A phenylalanine on a β-strand was the only aromatic residue at the site studied here, which otherwise consisted mainly of an alanine-rich helix. The target was a short chain dehydrogenase family protein from Mycobacteriales, possibly a single domain of it, and the starting design was an 86-residue minibinder. All complexes were modeled, and every binding outcome was predicted from those models rather than measured.

Target sequence: MLAFGILGEQARAETDAEHAVAIVHTDYVAQISLLTQLAATMRTAGRGSLVVFSSVAGVRVRRANYVYGSAKAGLDGFASGLADALHGSGVRLLIVRPGFVIGRMTAGMTPAPLSSTPAQVAEATARALARGRRTVWVPWALRPMFFAMRLLPQFVWRRMPR

Starting binder sequence: MLPMLYDNGDGTVTVIVIDKDGNTHTVTVPIDKDKDKQKREEKFILGGEPVVLVTVIRRDRNGNFLVLVLVVTDDDIMAVKRTIPN

Modelled complex:
Amino acid sequence: MLAFGILGEQARAETDAEHAVAIVHTDYVAQISLLTQLAATMRTAGRGSLVVFSSVAGVRVRRANYVYGSAKAGLDGFASGLADALHGSGVRLLIVRPGFVIGRMTAGMTPAPLSSTPAQVAEATARALARGRRTVWVPWALRPMFFAMRLLPQFVWRRMPR
Amino acid sequence: MLPMLYDNGDGTVTVIVIDKDGNTHTVTVPIDKDKDKQKREEKFILGGEPVVLVTVIRRDRNGNFLVLVLVVTDDDIMAVKRTIPN
């Protein structure tokens, strides 16, 4: 379900500028608008905690879902910069980088490798918050994997399956 | 979809999920003071949309309870958290 829906939206977005912009508006523009307002309020109060849901799709953007992936790359970059801007303010920001989240796919779908359930995402997020972490990868194995993927030259990357 | 989290003051918390049309789903979750970690998962339909609601309660280093509520839909992941005194 999730992989199918993403691919379908991508194909339409490749030739329909309004659809492409709608994805970016929802996944990036609306998010940074809210984060800016919340961060300003919390910074004035001198305390607060923000959680931003990013995605591995934005860490190294793939040819098969680049509209969604580019929006999440923008959000991840914004959140990273905001976290640094909030340093020392009493406001903390946690960036959560999940892979596929199974609870968003209906019954009957085979989970992708390194998928997570909503419960697993919630547990990892809660643990990271309790420990005061700035980032969490769900599952954690995605961190070294995407570190390696970001080192690949572009001509190798575009040849990867999907 | 917007999760809201209230400390009832009696050892329970109330979770409310509101959609854009004003439809709501409400659940009250007890905090078991004898556990360091607690988790509850609930699936429901709100405004025609399937929702997965996950509540995670962990004891923090100060002995208080960190309550995290995660709402997952087909389109979005939202969370709210609150620290509740022991």

The binder laid its strands across the target helix running from P118 to R131. Binder residues V52, V54, V56, L66, L68, L70 and V72 formed a nonpolar surface against this helix, while L70, I77 and A79 met the phenylalanine, target F53. Binder K39 formed a salt bridge with target E123. Each design carried substitutions in the binder and was compared with the best one up to that point, termed the reference.

With D76L, the binder was expected to bind less tightly than the starting design. Binder D76, on strand 7, had only grazed target Q31, and the leucine found no persistent partner. A nonpolar side chain probably had little to bury at this edge of the interface, although so faint a contact did not account for the loss. The substitution was dropped.

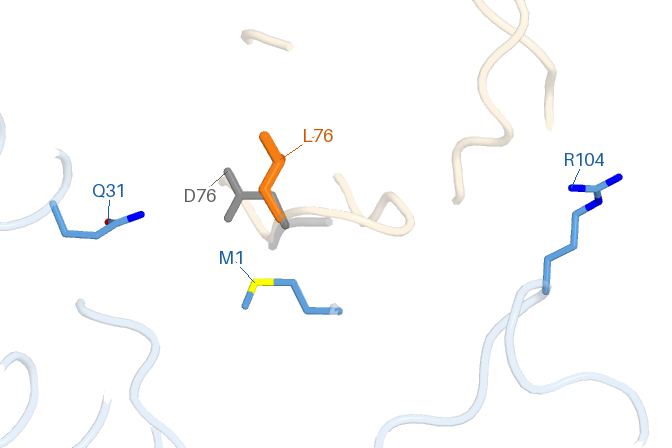
Binder D76L near target M1, Q31 and R104, with the old side chain in gray, the new one in orange and target residues in blue. Only one of the repeated predictions is pictured each time, with dashes for its possible hydrogen bonds; only those that persist from model to model count as bonds in the text.

The D76E variant was predicted to bind far less avidly than the reference. Glutamate preserved the negative charge and added only a methylene group, yet the complex could no longer be modeled reliably. The marginal contact between the original aspartate and target Q31 offered no explanation, and D76 was retained.

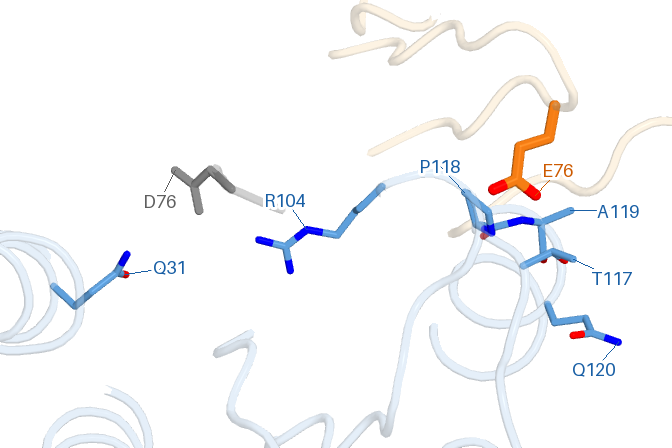
Binder D76E, superimposed on the earlier design's pose, with target Q31, R104 and T117 to Q120.

When L70W was present, the predicted hold on the target loosened greatly. Binder L70, on strand 6, had sat among target F53, P118, V121 and A122, spanning the strand and the helix. The tryptophan variant had no dependable binding position, which suggested that the indole ring was too large for this nonpolar space. The reference was unchanged.

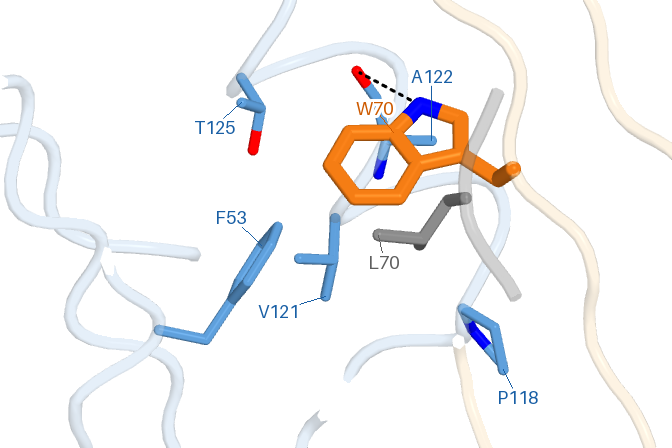
Binder L70W with target F53, P118, V121, A122 and T125.

The V56E variant was predicted to associate much less readily than the reference and was discarded. Binder V56, on strand 5, had rested against target A122, E123 and A126, whereas the variant could not be placed with any certainty. A carboxylate here would probably have lost water against the alanines while approaching the like charge of target E123.

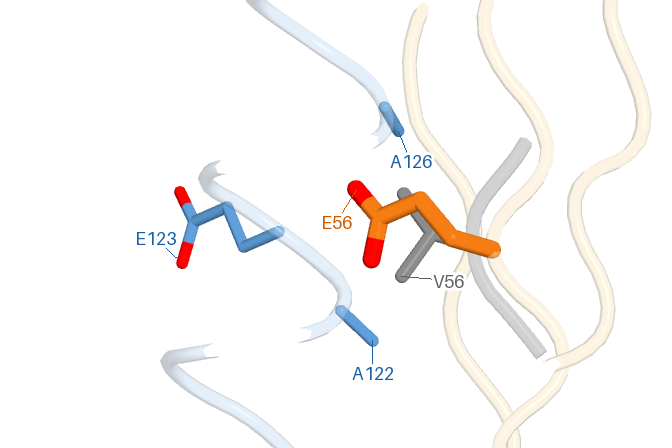
Binder V56E with target A122, E123 and A126.

With R58Y, the binder was expected to bind less tightly. Binder R58, further along strand 5, had lain against target A126 and R127, with its positive charge close to target R127 and R131. Tyrosine removed that charge and reached target A130, but gave up the original contacts. Their loss apparently outweighed any relief from repulsion, and arginine stayed in the reference.

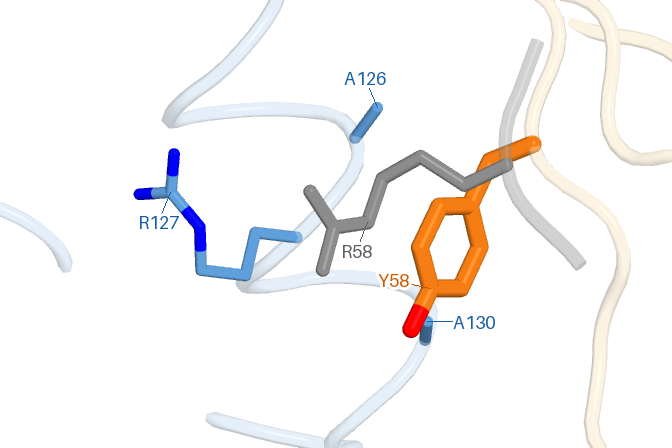
Binder R58Y with target A126, R127 and A130.

The design combining R58W and L70S was computed to bind far less avidly, and neither substitution was kept. No reliable complex emerged. A rigid ring had replaced the flexible arginine beside target A126 and R127, and a small polar group had replaced the leucine beside target F53, P118, V121 and A122. Either could have disturbed the fit, and their effects could not be separated.

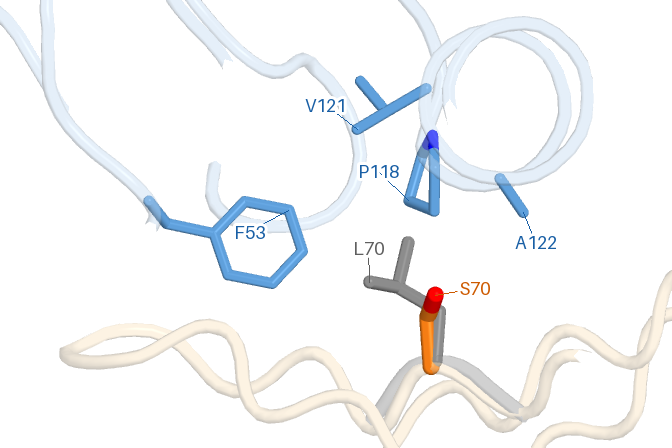
Binder L70S, superimposed on the earlier design's pose, with target F53, P118, V121 and A122.

When A79M was introduced, the predicted hold loosened sharply. Binder A79, on strand 7, had placed its methyl group against target F53, and the methionine variant adopted no trustworthy orientation. The binder strand probably passed too close to the target here to admit a long side chain, even a nonpolar one. Alanine was retained.

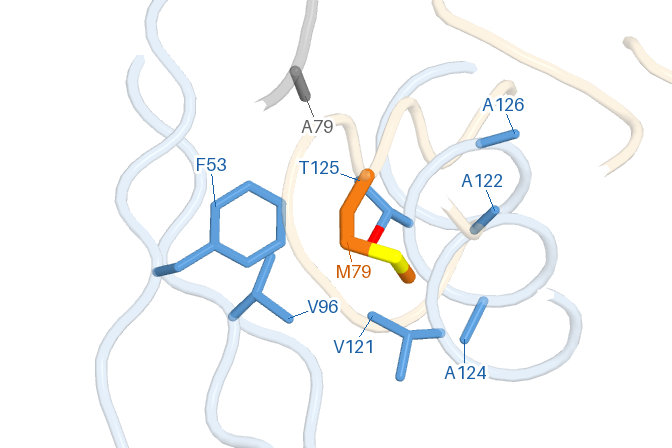
Binder A79M, superimposed on the earlier design's pose, with target F53, V96, V121, A122 and A124 to A126.

The L68F variant was predicted to associate more readily than the reference. Binder L68, on strand 6, had covered target A122, T125 and A126. Phenylalanine preserved these contacts and extended to target L129, a further turn along the helix. The small target side chains appeared to leave room for a flat ring that buried more nonpolar surface. This design became the reference.

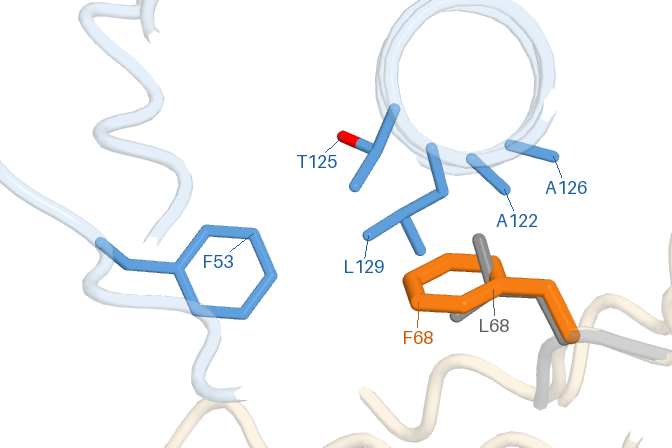
Binder L68F with target F53, A122, T125, A126 and L129.

With R58A added to this reference, the binder was expected to bind much less tightly. Alanine removed the charge near target R127 and R131, but also the aliphatic chain that had lain on target A126 and R127, and the modeled arrangement became uncertain. As with tyrosine, neutrality alone was insufficient, implying that the arginine's chain contributed useful contact. The substitution was dropped.

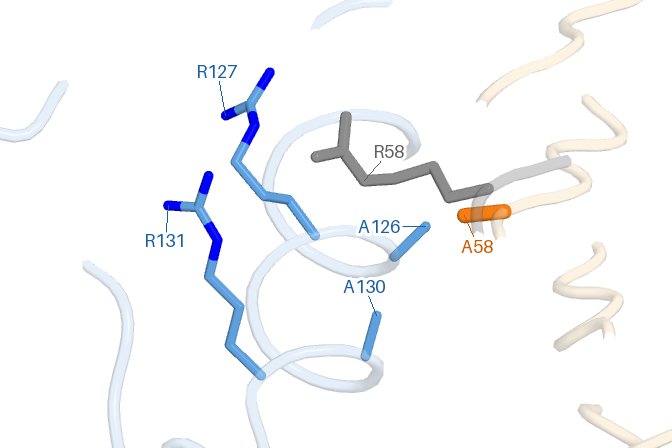
Binder R58A with target A126, R127, A130 and R131.

The V54E variant was predicted to bind less avidly than the reference. Like the valine it replaced on strand 5, the glutamate contacted target P118, A119 and A122, and it added a hydrogen bond to the backbone of target A119. That bond probably failed to repay the cost of desolvating a charge against a nonpolar patch. Valine was kept.

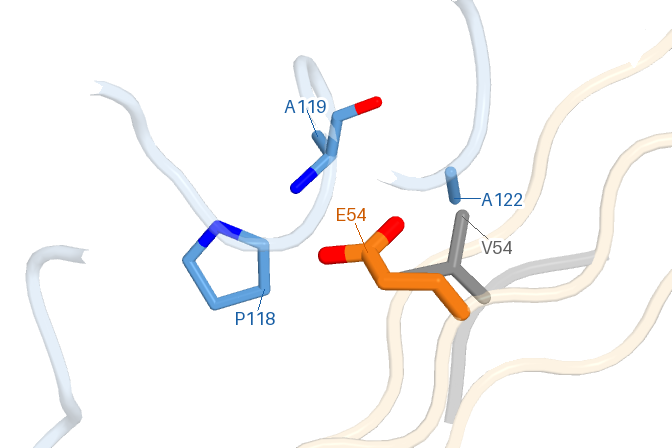
Binder V54E with target P118, A119 and A122.

When R58M and D74E were present together, the predicted hold tightened. Binder M58 maintained the contacts with target A126 and R127, gained target A130, and brought no positive charge to the target arginines. In a binder loop, D74 had brushed target R104, and E74 brushed both R104 and M105. Elsewhere, binder K39 lost its close packing against target E123. A flexible, neutral chain at position 58 offered a plausible explanation, but neither substitution was tested alone. Both passed into the new reference.

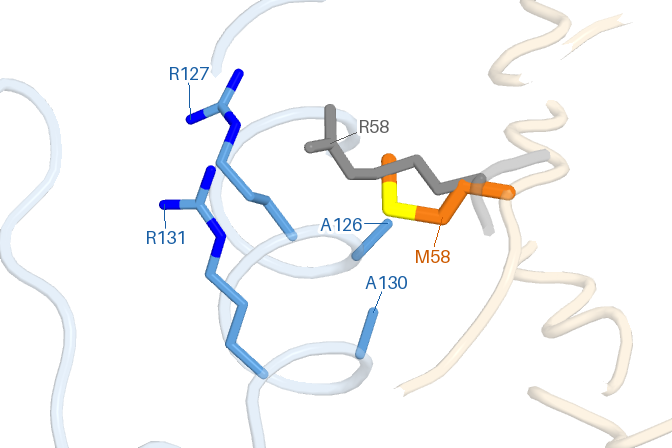
Binder R58M with target A126, R127, A130 and R131.

The I77M variant was predicted to associate more readily than that reference and replaced it. Binder I77, on strand 7, had contacted target F53. Methionine maintained this contact and also lay against R104 in a neighboring target loop. Its longer, unbranched chain seemed able to reach surface that isoleucine could not, in contrast to the result for the same amino acid at binder position 79.

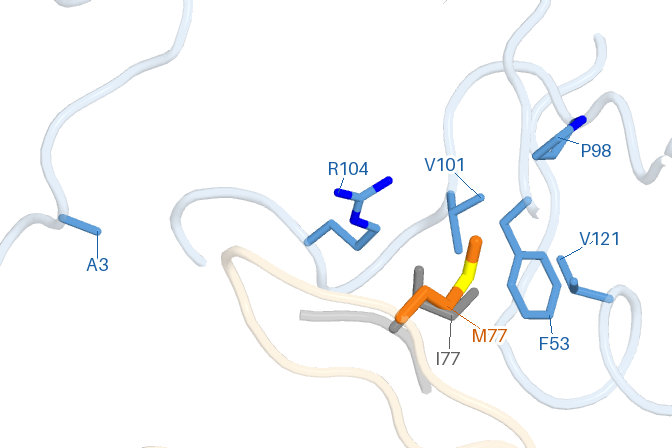
Binder I77M with target A3, F53, P98, V101, R104 and V121.

With E41Q and L70K, the binder was expected to bind far less tightly, and the pair was discarded. The models did not support a definite complex. Binder E41, on strand 4, had only skimmed target A119, whereas binder L70 had been lodged among target F53, P118, V121 and A122. Burial of a charged lysine was the likelier cause, although a contribution from E41Q could not be excluded.

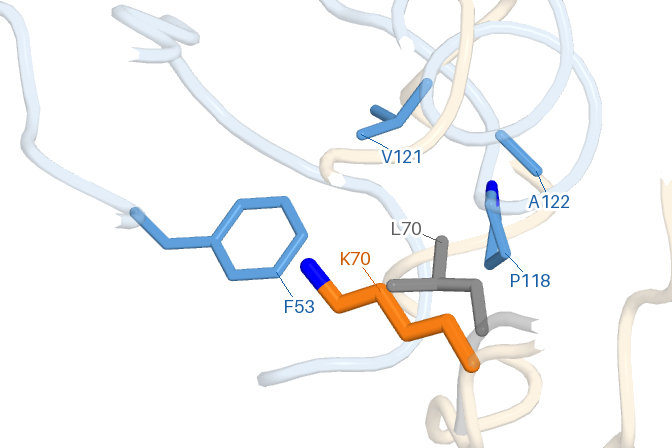
Binder L70K, superimposed on the earlier design's pose, with target F53, P118, V121 and A122.

The design carrying D76H and V80N was computed to bind about as well as the reference. Binder D76 had by then been in faint contact with target R104, and histidine exchanged this for an equally faint contact with target G5. Also on strand 7, binder V80 had lacked a consistent partner, and asparagine just reached target M1. Such peripheral contacts were consistent with little net change, and neither substitution was adopted.

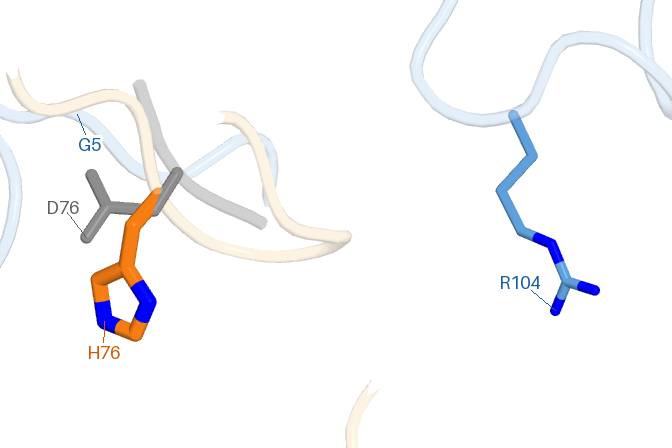
Binder D76H with target G5 and R104.

When K39I and R59K were present, the predicted hold remained about the same. On strand 4, isoleucine replaced the salt bridge from binder K39 to target E123 with simple packing against that residue. Binder position 59, on strand 5, grazed target A130 as either arginine or lysine, while binder L70 lost contact with target P118. The salt bridge thus appeared dispensable in this combination, but the reference was left unchanged.

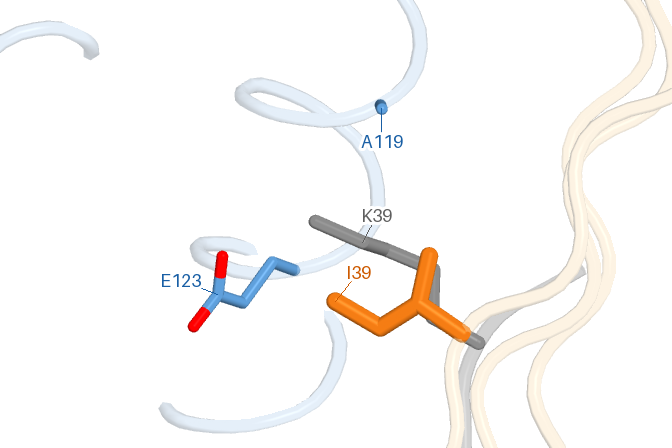
Binder K39I with target A119 and E123.

The D60I variant was predicted to associate much less readily and was not kept. In the reference, binder D60 on strand 5 had rested against target A130, but the variant yielded no credible binding geometry. This contact did not explain the size of the loss, since isoleucine would ordinarily suit an alanine surface. The aspartate may have helped to shape the adjoining binder loop.

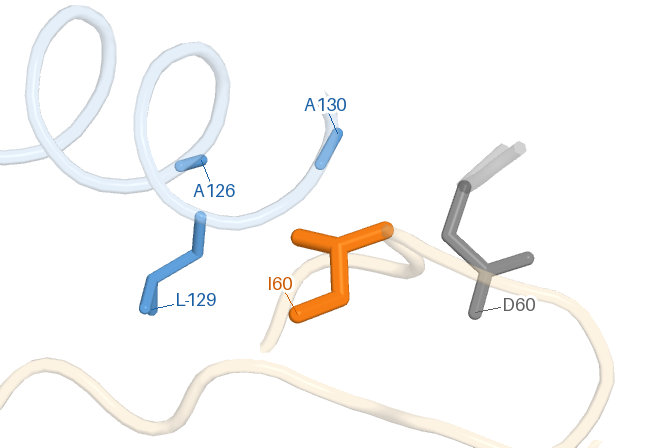
Binder D60I with target A126, L129 and A130.

With L66A and L70M, the binder was expected to bind far less tightly, and its placement became unreliable. Binder L66, on strand 6, had covered target A126, L129 and A130, which alanine was probably too short to do. Methionine kept position 70 nonpolar but altered the shape presented to target F53, P118, V121 and A122. The loss could not be assigned to either substitution, and both were dropped.

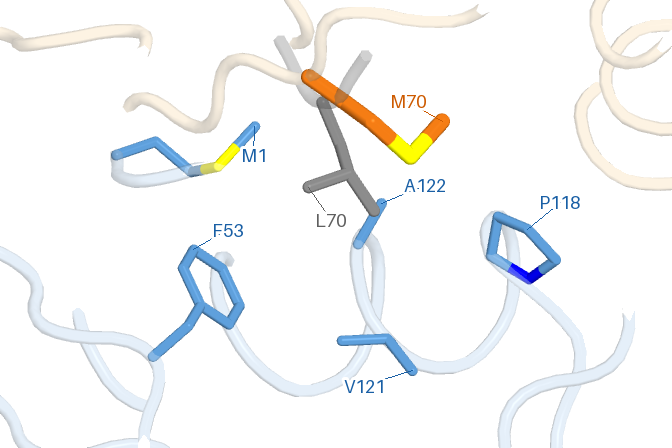
Binder L70M with target M1, F53, P118, V121 and A122.

The best design overall carried R58M, L68F, D74E and I77M. It was predicted to bind far better than the starting design, and its interface was modeled with confidence.

Final binder sequence: MLPMLYDNGDGTVTVIVIDKDGNTHTVTVPIDKDKDKQKREEKFILGGEPVVLVTVIMRDRNGNFLVFVLVVTEDDMMAVKRTIPN

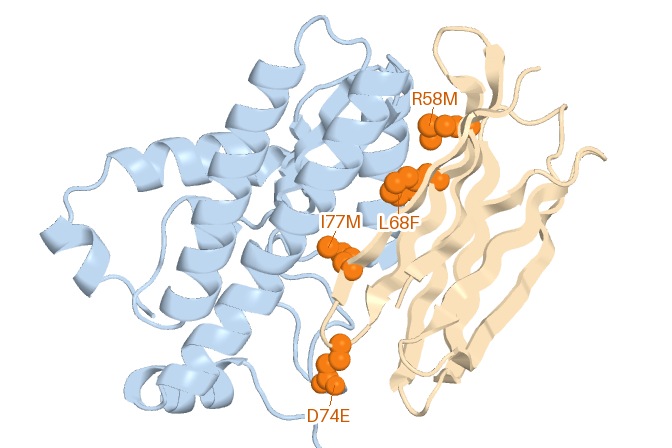
The whole final complex, with the target in pale blue, the binder in pale orange and side chains that differ from the start as orange spheres.

Taken together, the predictions favored a closely fitted nonpolar sheet over the target helix and F53. The favored binder had valines at 52, 54 and 56 over target P118 to A126, leucine at 66 against target A126, L129 and A130, and an aromatic ring at 68 reaching target L129. Around target F53, it had leucine at 70, a long flexible methionine at 77 and a small alanine at 79. At binder position 58, methionine was favored in combination with E74, whereas tyrosine and alanine fared worse than arginine. Polar contacts lay at the rim, where binder K37 and K39 formed salt bridges with target E123, R61 hydrogen-bonded to the backbone of target R131, and K81 to target S49, although none was shown to be required. The predictions disfavored glutamate at binder positions 54 and 56, added bulk at 70 or 79, and every design that replaced L70. They also disfavored isoleucine at 60 and leucine or glutamate at 76, indicating that even lightly engaged aspartates could not be exchanged freely.